Researcher: The surface this binder covers on Helicobacter flavodoxin is largely loops, rich in acidic side chains, with a tryptophan and a tyrosine among them.

The target sequence is: MSIGIFFGSDNGTTTDVCERLASKLGGADLVDVASASPDDIAKYNNIILASSTWGDGELQSDWESFADSLSGTSFAGKNVALLGLGDSDGYSETFCDALYHLKNAAKGANIVGATSTDGYEFDSSKGVENGKFVGLAIDEINQDDKTEERLDAWAKQLKSSGF

The starting minibinder, 81 residues long, is: QTISYTFRPLPNTPKSRGTIKNFLDHATKRYEEYLEMDKKGELTEKQKRYFERIKVEYAAYKEAVEKMSKGVVEMPIFPYE

Co-folded model of the target and the binder:
Amino acid sequence: MSIGIFFGSDNGTTTDVCERLASKLGGADLVDVASASPDDIAKYNNIILASSTWGDGELQSDWESFADSLSGTSFAGKNVALLGLGDSDGYSETFCDALYHLKNAAKGANIVGATSTDGYEFDSSKGVENGKFVGLAIDEINQDDKTEERLDAWAKQLKSSGF
Amino acid sequence: QTISYTFRPLPNTPKSRGTIKNFLDHATKRYEEYLEMDKKGELTEKQKRYFERIKVEYAAYKEAVEKMSKGVVEMPIFPYE
């Protein structure tokens, strides 16, 4: 069963991170949500949802449109992991809030892949529940030197959870 | 430092137009908040750097809405993500 990575990216940074993650997972289908429909979700039991954070903590614009289209879509029986890109310095009060919105878009999913906030500095994030990110937070702006190790560890974590 | 941006086309639909307008609303609120703080001398050095990005984003979304009034629906793209 293949892994589906549903990503939205403006300048290609999120695309690049998703390509690197797919390689570390041993392969995954990369689905640009700008060209996706809810029917594409049905093709996968193991799903990664990926978006950068914009505005006052909003999803990337294509993802925002895709999330609206998912309002009638159930993720029941699917394992879903969440990947958020954020700027811990410039957007410190909404750091990786995309994680929160991605979780809410995946109605009924088995959410997996929560990670520690150790090694991050930020003021607040909606993507944190019970002291952990509900997915993986990536900061290509301020902590790009940590991305490879974070993706390596997360890929192993997801494989252990059944990806 | 000057933050440059460009545009990518979107379908000319109520959804795309609504998204651009919502992003301008959010950028406007953030811009007005930081502008007021700047007038009072209340911004930290970190917040001053953030305010420079807020100014650019505000200008970009205003430009996007002006383009919409001329029938061109495009989303700003920034060098950071």
């Amino acid at each position: 069963m293949s892994i589906g990575i549903f990503f939205g990216s403006d300048n290609g940074t999120t695309t690049d991170v998703c390509e690197r993650l797919a390689s570390k997972l041993g392969g995954a289908d990369l689905v640009d949500v700008a060209s996706a429909s809810p029917d594409d979700i049905a093709k996968y039991n193991n799903i990664i949802l990926a978006s950068s954070t914009w505005g006052d903590g909003e999803l990337q614009s294509d993802w925002e449109s895709f999330a609206d289209s998912l309002s009638g879509t159930s993720f029941a029986g699917k394992n879903v992991a969440l990947l958020g890109l954020g700027d811990s310095d410039g957007y410190s009060e909404t750091f990786c809030d995309a994680l929160y919105h991605l979780k809410n878009a995946a109605k009924g999913a088995n959410i997996v892949g929560a990670t520690s906030t150790d090694g991050y500095e930020f003021d607040s994030s909606k993507g944190v529940e019970n002291g952990k990110f509900v997915g993986l937070a990536i900061d290509e702006i301020n902590q790009d030197d940590k991305t490879e190790e974070r993706l390596d560890a997360w890929a192993k974590q997801l494989k252990s959870s059944g990806f | 430092q000057t933050i440059s941006y460009t545009f990518r086309p979107l379908p000319n639909t109520p959804k795309s137009r609504g998204t651009i307008k919502n992003f301008l609303d959010h950028a406007t609120k953030r811009y007005e908040e930081y502008l007021e703080m700047d007038k009072k001398g209340e911004l930290t050095e970190k917040q001053k750097r953030y305010f420079e990005r807020i100014k650019v984003e505000y200008a970009a979304y205003k430009e996007a809405v002006e383009k919409m009034s001329k029938g061109v629906v495009e989303m700003p793209i920034f060098p950071y993500e």

How do they meet?

Modeller: Two binder helices face target residues including Asp56, Glu58, Asp87, Asp89 and Tyr91, while the binder's tail lies against target Asn11 and Trp54. Every structure and outcome here is a computed prediction, untested by experiment.

Researcher: With that as the baseline, would His26→Phe likely compromise the binder's hold?

Modeller: Unlikely; the predicted hold stays about the same. In the first helix, histidine hydrogen-bonds to target Glu58 and rests against it. Phenylalanine keeps the contact without the bond, and the baseline stands.

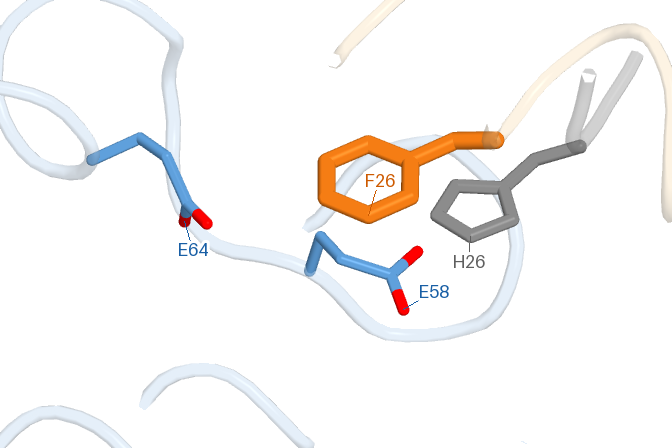
His26→Phe beside target Glu58 and Glu64, with the old side chain gray, the new one orange and target residues blue. Only one of the repeated predictions is pictured each time, with dashes for its possible hydrogen bonds; the text follows the consensus of the predictions, so the two can differ.

Researcher: I'm tempted to drop Lys46→Gln/Glu81→Gln. Would I miss a better binder?

Modeller: No, drop it; predicted binding declines sharply. Lys46, in the second helix, touches target Asp89, and the terminal Glu81 hydrogen-bonds to target Ser9, Thr14 and nearby backbone. With both side chains neutral, the binder has no reliable placement, and I can't apportion the blame.

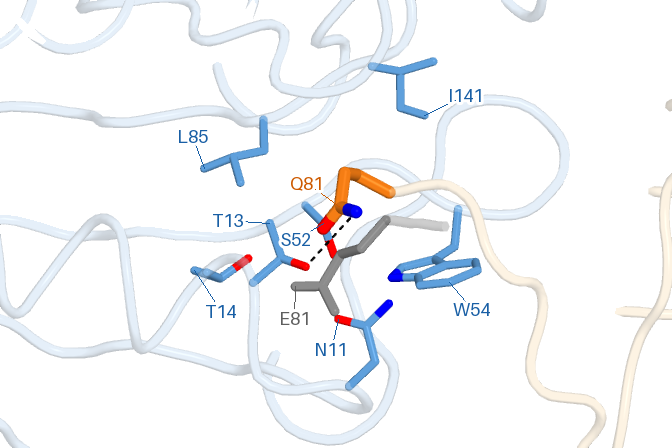
Glu81→Gln among target Asn11, Thr13, Thr14, Ser52 and Trp54.

Researcher: If Arg53→Lys/Phe78→Val were made, would binding suffer?

Modeller: Yes, badly, by prediction. Arg53 in the second helix pairs with target Asp87 and leans on Tyr91, while the tail's Phe78 meets target Trp54. Shorter replacements might weaken either site, but no dependable pose shows which.

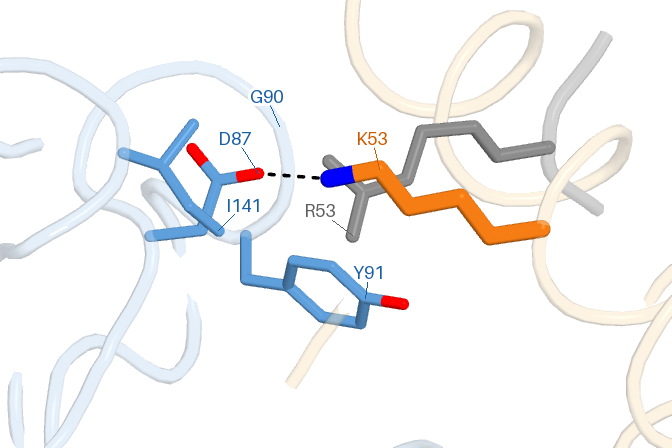
Arg53→Lys near target Asp87, Gly90 and Tyr91.

Researcher: Is Arg49→Val something I'd regret ordering?

Modeller: Probably; modelled binding gets worse. Valine cannot replace this second-helix arginine's salt bridge to target Asp89. That is a plausible cause, though the variant's placement is uncertain.

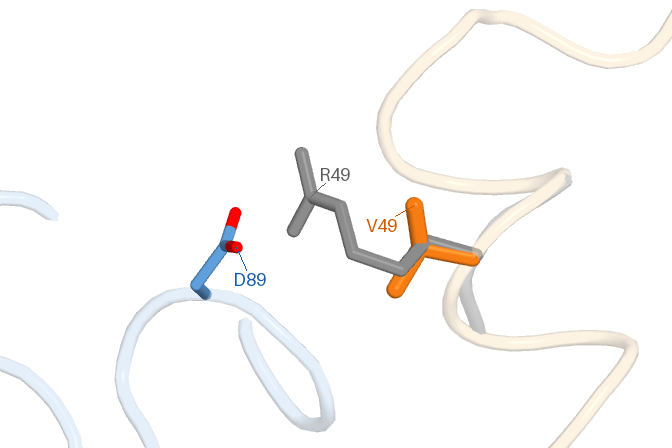
Arg49→Val near target Asp89, with the variant laid onto the baseline pose.

Researcher: Would Pro76→Lys loosen the hold?

Modeller: Yes, the predicted loss is large. This second-strand proline only grazes target Asp10, and the variant has no clear pose, so contacts don't explain it. Proline's rigidity may help position the tail.

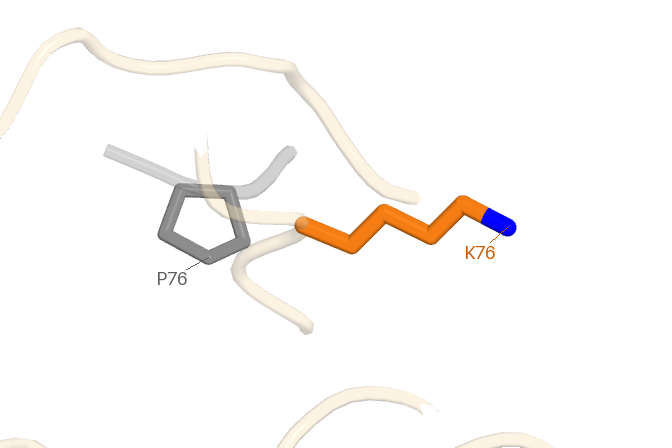
Pro76→Lys, with no target residue close enough to draw.

Researcher: Would skipping Lys29→Glu/Glu81→His cost me a better binder?

Modeller: No, computed binding falls steeply, with no convincing pose. Lys29 in the first helix has no steady partner, whereas Glu81 has a network of hydrogen bonds. Disrupting that network could hurt, as could adding negative charge at position 29 against an acidic target.

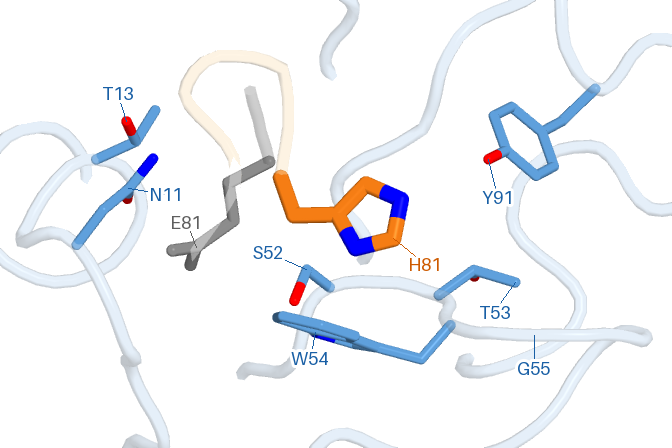
Glu81→His near target Asn11, Thr13, Ser52 and Trp54.

Researcher: Would binding suffer with Met75→Asn?

Modeller: Yes, it is expected to. The second-strand methionine rests on target Ser61. Shorter, polar asparagine may pack less well, though where the variant sits is unclear.

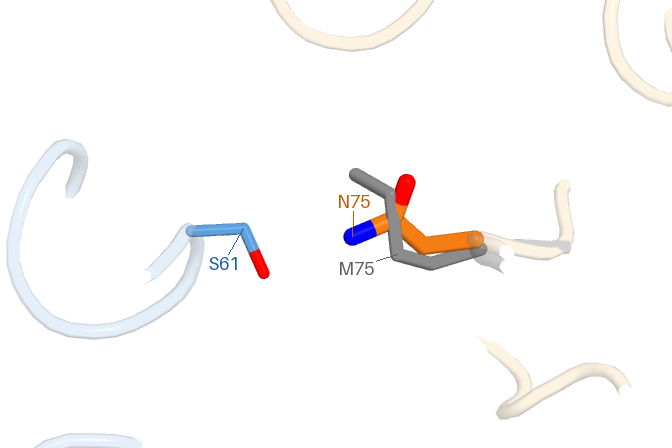
Met75→Asn near target Ser61, with the variant laid onto the baseline pose.

Researcher: Would I regret ordering Thr19→Arg?

Modeller: No, it improves predicted binding and becomes the baseline. Threonine, in the first helix, only brushes the target. Arginine forms a salt bridge with target Glu64 and hydrogen-bonds to Ser61 and the Leu59 backbone, so its reach and charge seem to suit this patch. The pose also shifts: binder Lys15 pairs with target Glu64 and Asp68, and binder Phe23 meets target Trp54, while binder His26 leaves target Glu58.

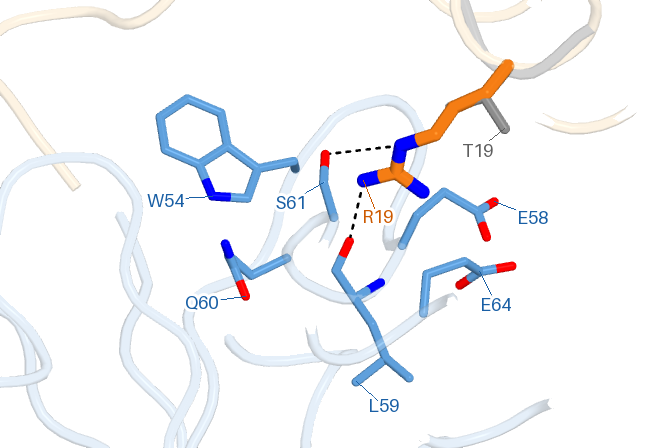
Thr19→Arg near target Leu59, Ser61 and Glu64, with the old binder laid onto the new pose.

Researcher: Would Arg19→Phe compromise that hold?

Modeller: Yes, severely, in the prediction, and no trustworthy pose emerges. Phenylalanine can supply neither the salt bridge to target Glu64 nor arginine's hydrogen bonds, suggesting that bulk alone is insufficient.

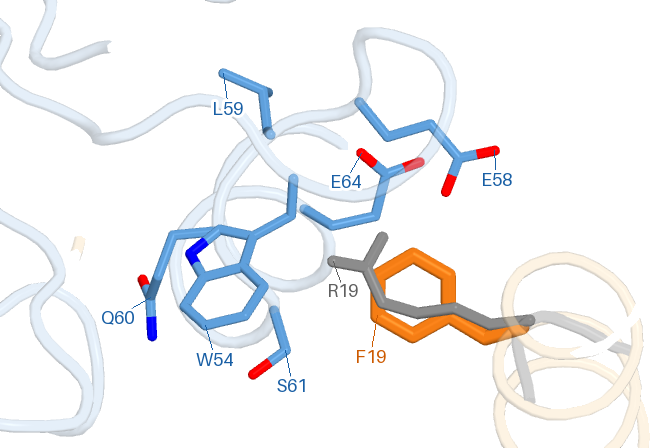
Arg19→Phe near target Glu58, Leu59, Ser61 and Glu64.

Researcher: I'm tempted to drop His26→Phe on this baseline. Would I miss anything?

Modeller: Yes, keep it; it is predicted to bind better and joins Arg19 in the baseline. Histidine now lies against target Gly55 and Asp56, hydrogen-bonding to the glycine's backbone. Phenylalanine gives up that bond, keeps both contacts and also reaches target Tyr91. The shifted pose probably explains why a previously neutral mutation helps: the ring now has an aromatic neighbour.

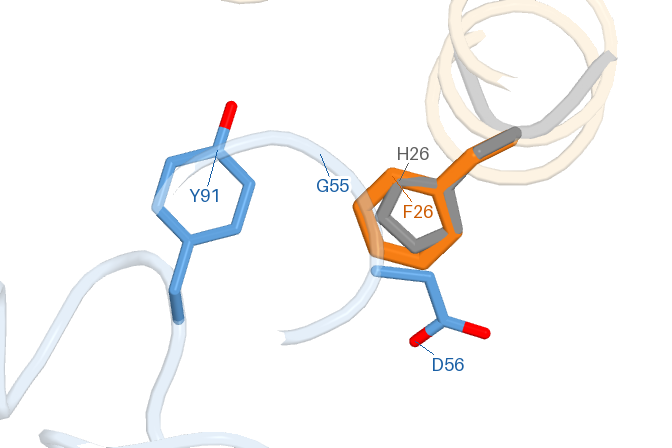
His26→Phe beside target Gly55, Asp56 and Tyr91.

Researcher: If Glu81→Arg were made, would binding suffer?

Modeller: Yes, modelled binding suffers greatly. Glutamate hydrogen-bonds to target Ser9, Thr14 and Ser52, plus the backbone of Asn11 and Thr13. Arginine's side chain instead bonds to target Tyr91 and the Thr53 backbone. The vacated pocket offers hydroxyls and backbone amides, which likely prefer a negative group.

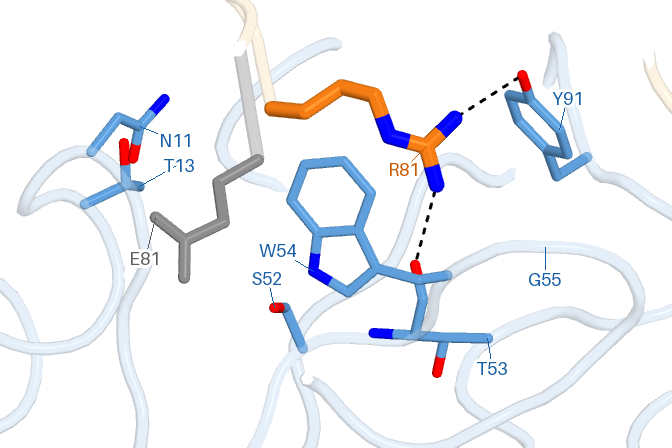
Glu81→Arg near target Asn11, Thr53, Trp54 and Tyr91.

Researcher: Is Met75→His an order I'd regret?

Modeller: Probably; predicted binding weakens. Methionine now just skims target Ser61, and histidine makes only glancing contact there and at Asp10. Binder Arg19 loses its hydrogen bond to target Ser61, but the contacts offer no firm explanation.

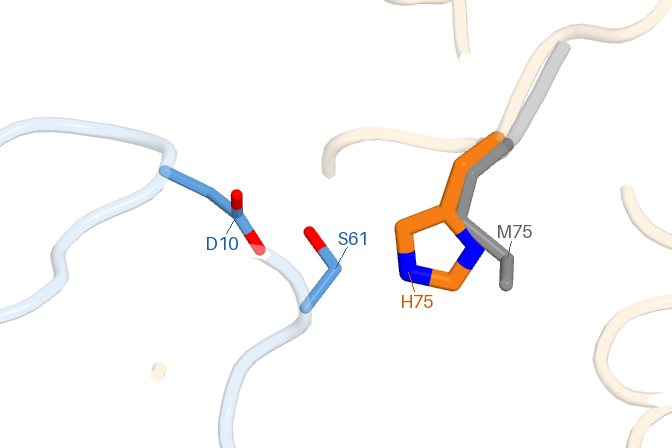
Met75→His near target Asp10 and Ser61.

Researcher: Is Phe26→Glu likely to weaken the hold?

Modeller: Yes, the computed hold is far weaker. Glutamate bonds to the backbone of target Asp56 but loses the packing against Gly55 and Tyr91. It also puts negative charge near target Glu58, which probably repels it.

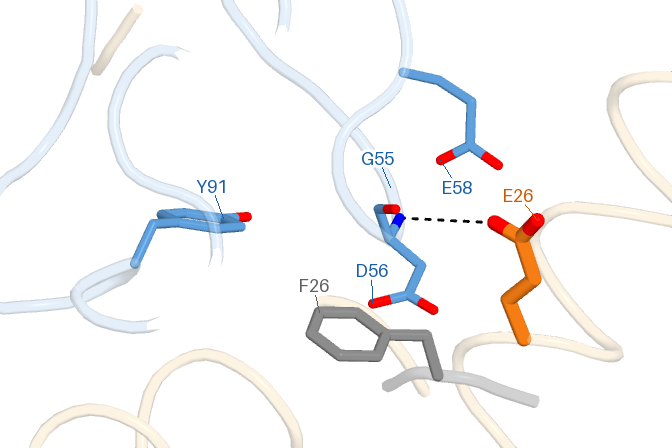
Phe26→Glu among target Gly55, Asp56, Glu58 and Tyr91.

Researcher: Could I drop Phe26→Asn without missing a better binder?

Modeller: You could; predicted binding is much worse. Asparagine retains only the contact with target Asp56, and binder Lys46 loses a salt bridge to target Asp89. Since a neutral replacement also hurts, losing the ring seems costly even without repulsion.

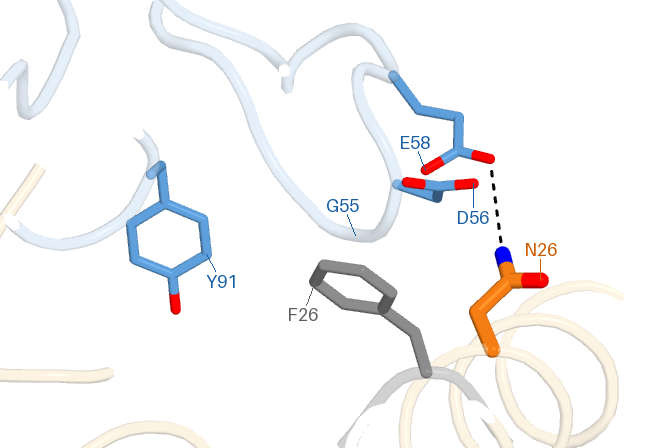
Phe26→Asn among target Gly55, Asp56, Glu58 and Tyr91.

Researcher: Would binding suffer with Arg19→Trp/Glu57→Thr?

Modeller: Yes, a large loss is predicted, with no settled pose. Tryptophan cannot form the salt bridge to target Glu64, and threonine may be too short to keep the second helix's hydrogen bond from Glu57 to target Tyr91. This echoes Arg19→Phe, though either mutation could contribute.

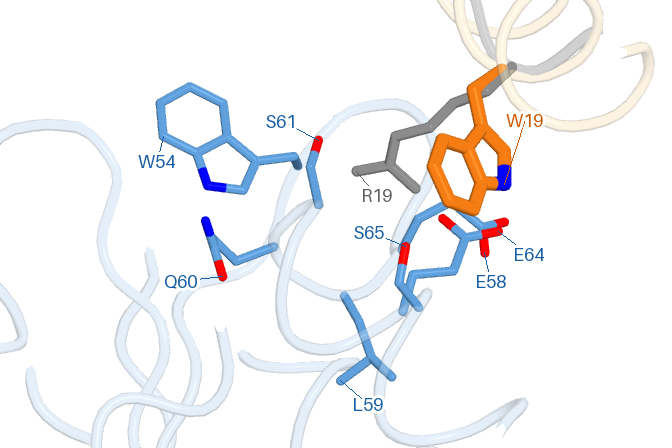
Arg19→Trp near target Glu58, Ser61 and Glu64, with the variant laid onto the baseline pose.

Researcher: Would I regret ordering Glu81→His on its own?

Modeller: Probably; expected binding is far poorer. Histidine touches target Trp54 and bonds through its own backbone to target Asn11, but the bonds to Ser9, Thr14 and Ser52 disappear. That again points to a preference for the carboxylate.

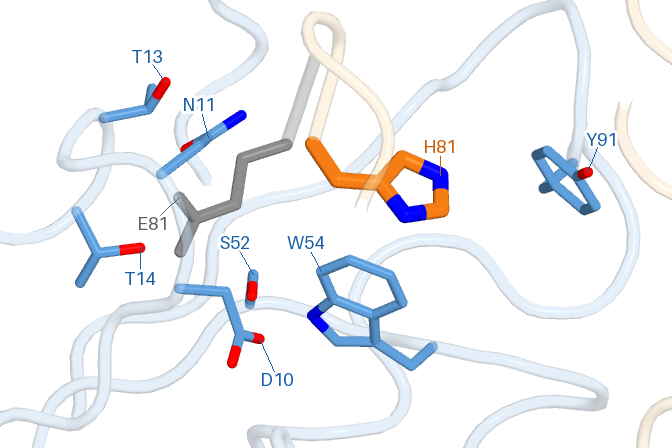
Glu81→His near target Asn11, Thr14, Ser52 and Trp54.

Researcher: Would Tyr50→Trp/Ile77→Arg compromise the hold?

Modeller: Yes, heavily, as modelled. In the second helix, tryptophan stays against target Asp89 and Gly90 but loses tyrosine's hydrogen bonds to Asp87, Asn142 and the Gly90 backbone. In the second strand, arginine keeps isoleucine's contact with target Asp10 and adds a bond to its backbone. Binder Tyr80 also leaves target Ile141. Neither mutation can be singled out.

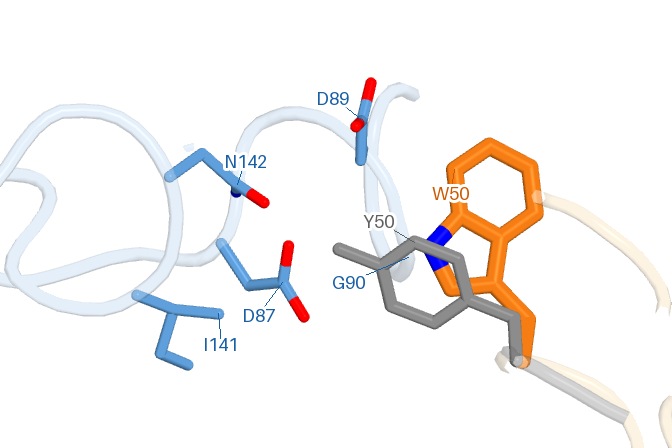
Tyr50→Trp near target Asp87, Asp89, Gly90 and Asn142.

Researcher: If I drop Asn22→Arg/Tyr50→Leu, would I miss a better binder?

Modeller: Yes, keep it; predicted binding improves, and both mutations enter the baseline. Asn22 in the first helix has no steady partner, whereas arginine forms salt bridges with target Glu58 and Glu64. Binder Arg19 also gains Glu58, while losing its bond to Ser61. Leucine sheds tyrosine's hydrogen bonds and touches only target Gly90. The new charge pairs are a plausible cause, but neither mutation appears alone.

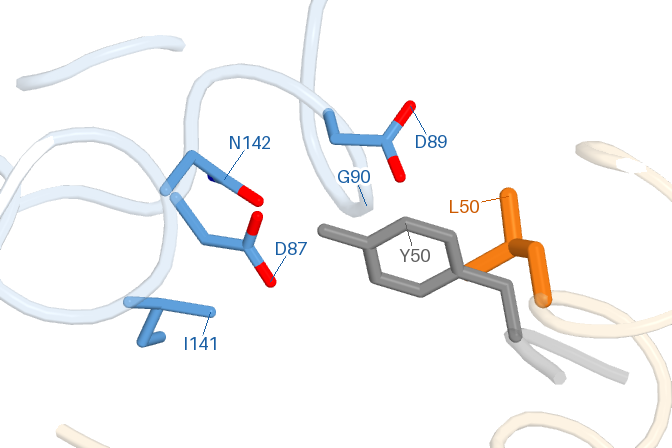
Tyr50→Leu near target Asp87, Asp89, Gly90 and Asn142.

Researcher: Which design ranks best overall?

Modeller: The one carrying Thr19→Arg/Asn22→Arg/His26→Phe/Tyr50→Leu. It has a confidently modelled interface and is predicted to bind far better than the start.

Its sequence is: QTISYTFRPLPNTPKSRGRIKRFLDFATKRYEEYLEMDKKGELTEKQKRLFERIKVEYAAYKEAVEKMSKGVVEMPIFPYE

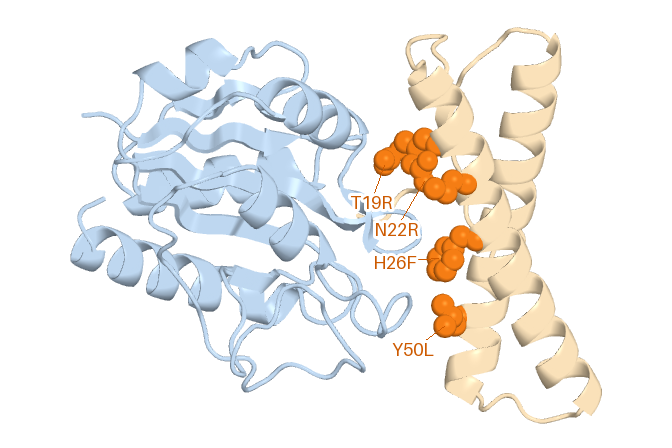
The whole final complex, with the target pale blue, the binder pale orange and side chains that differ from the start as orange spheres.

Researcher: So what does this target want from a binder?

Modeller: The predictions favor long, positive side chains facing its acids: binder Arg19 and Arg22 at target Glu58 and Glu64, alongside salt bridges from binder Arg8, Lys15, Lys46 and Arg53. With Arg19 in place, they favor a nonpolar ring at binder position 26, against target Gly55, Asp56 and Tyr91. Leucine at binder position 50 is supported only together with Arg22.

They also favor keeping the binder's Arg49, Met75, Pro76 and Glu81. Every variant replacing that glutamate fares far worse, although the final model shows it only resting against target Ser52 and Trp54. On the binder, they argue against aromatic bulk at 19, glutamate or asparagine at 26, and giving up the acidic side chain at 81.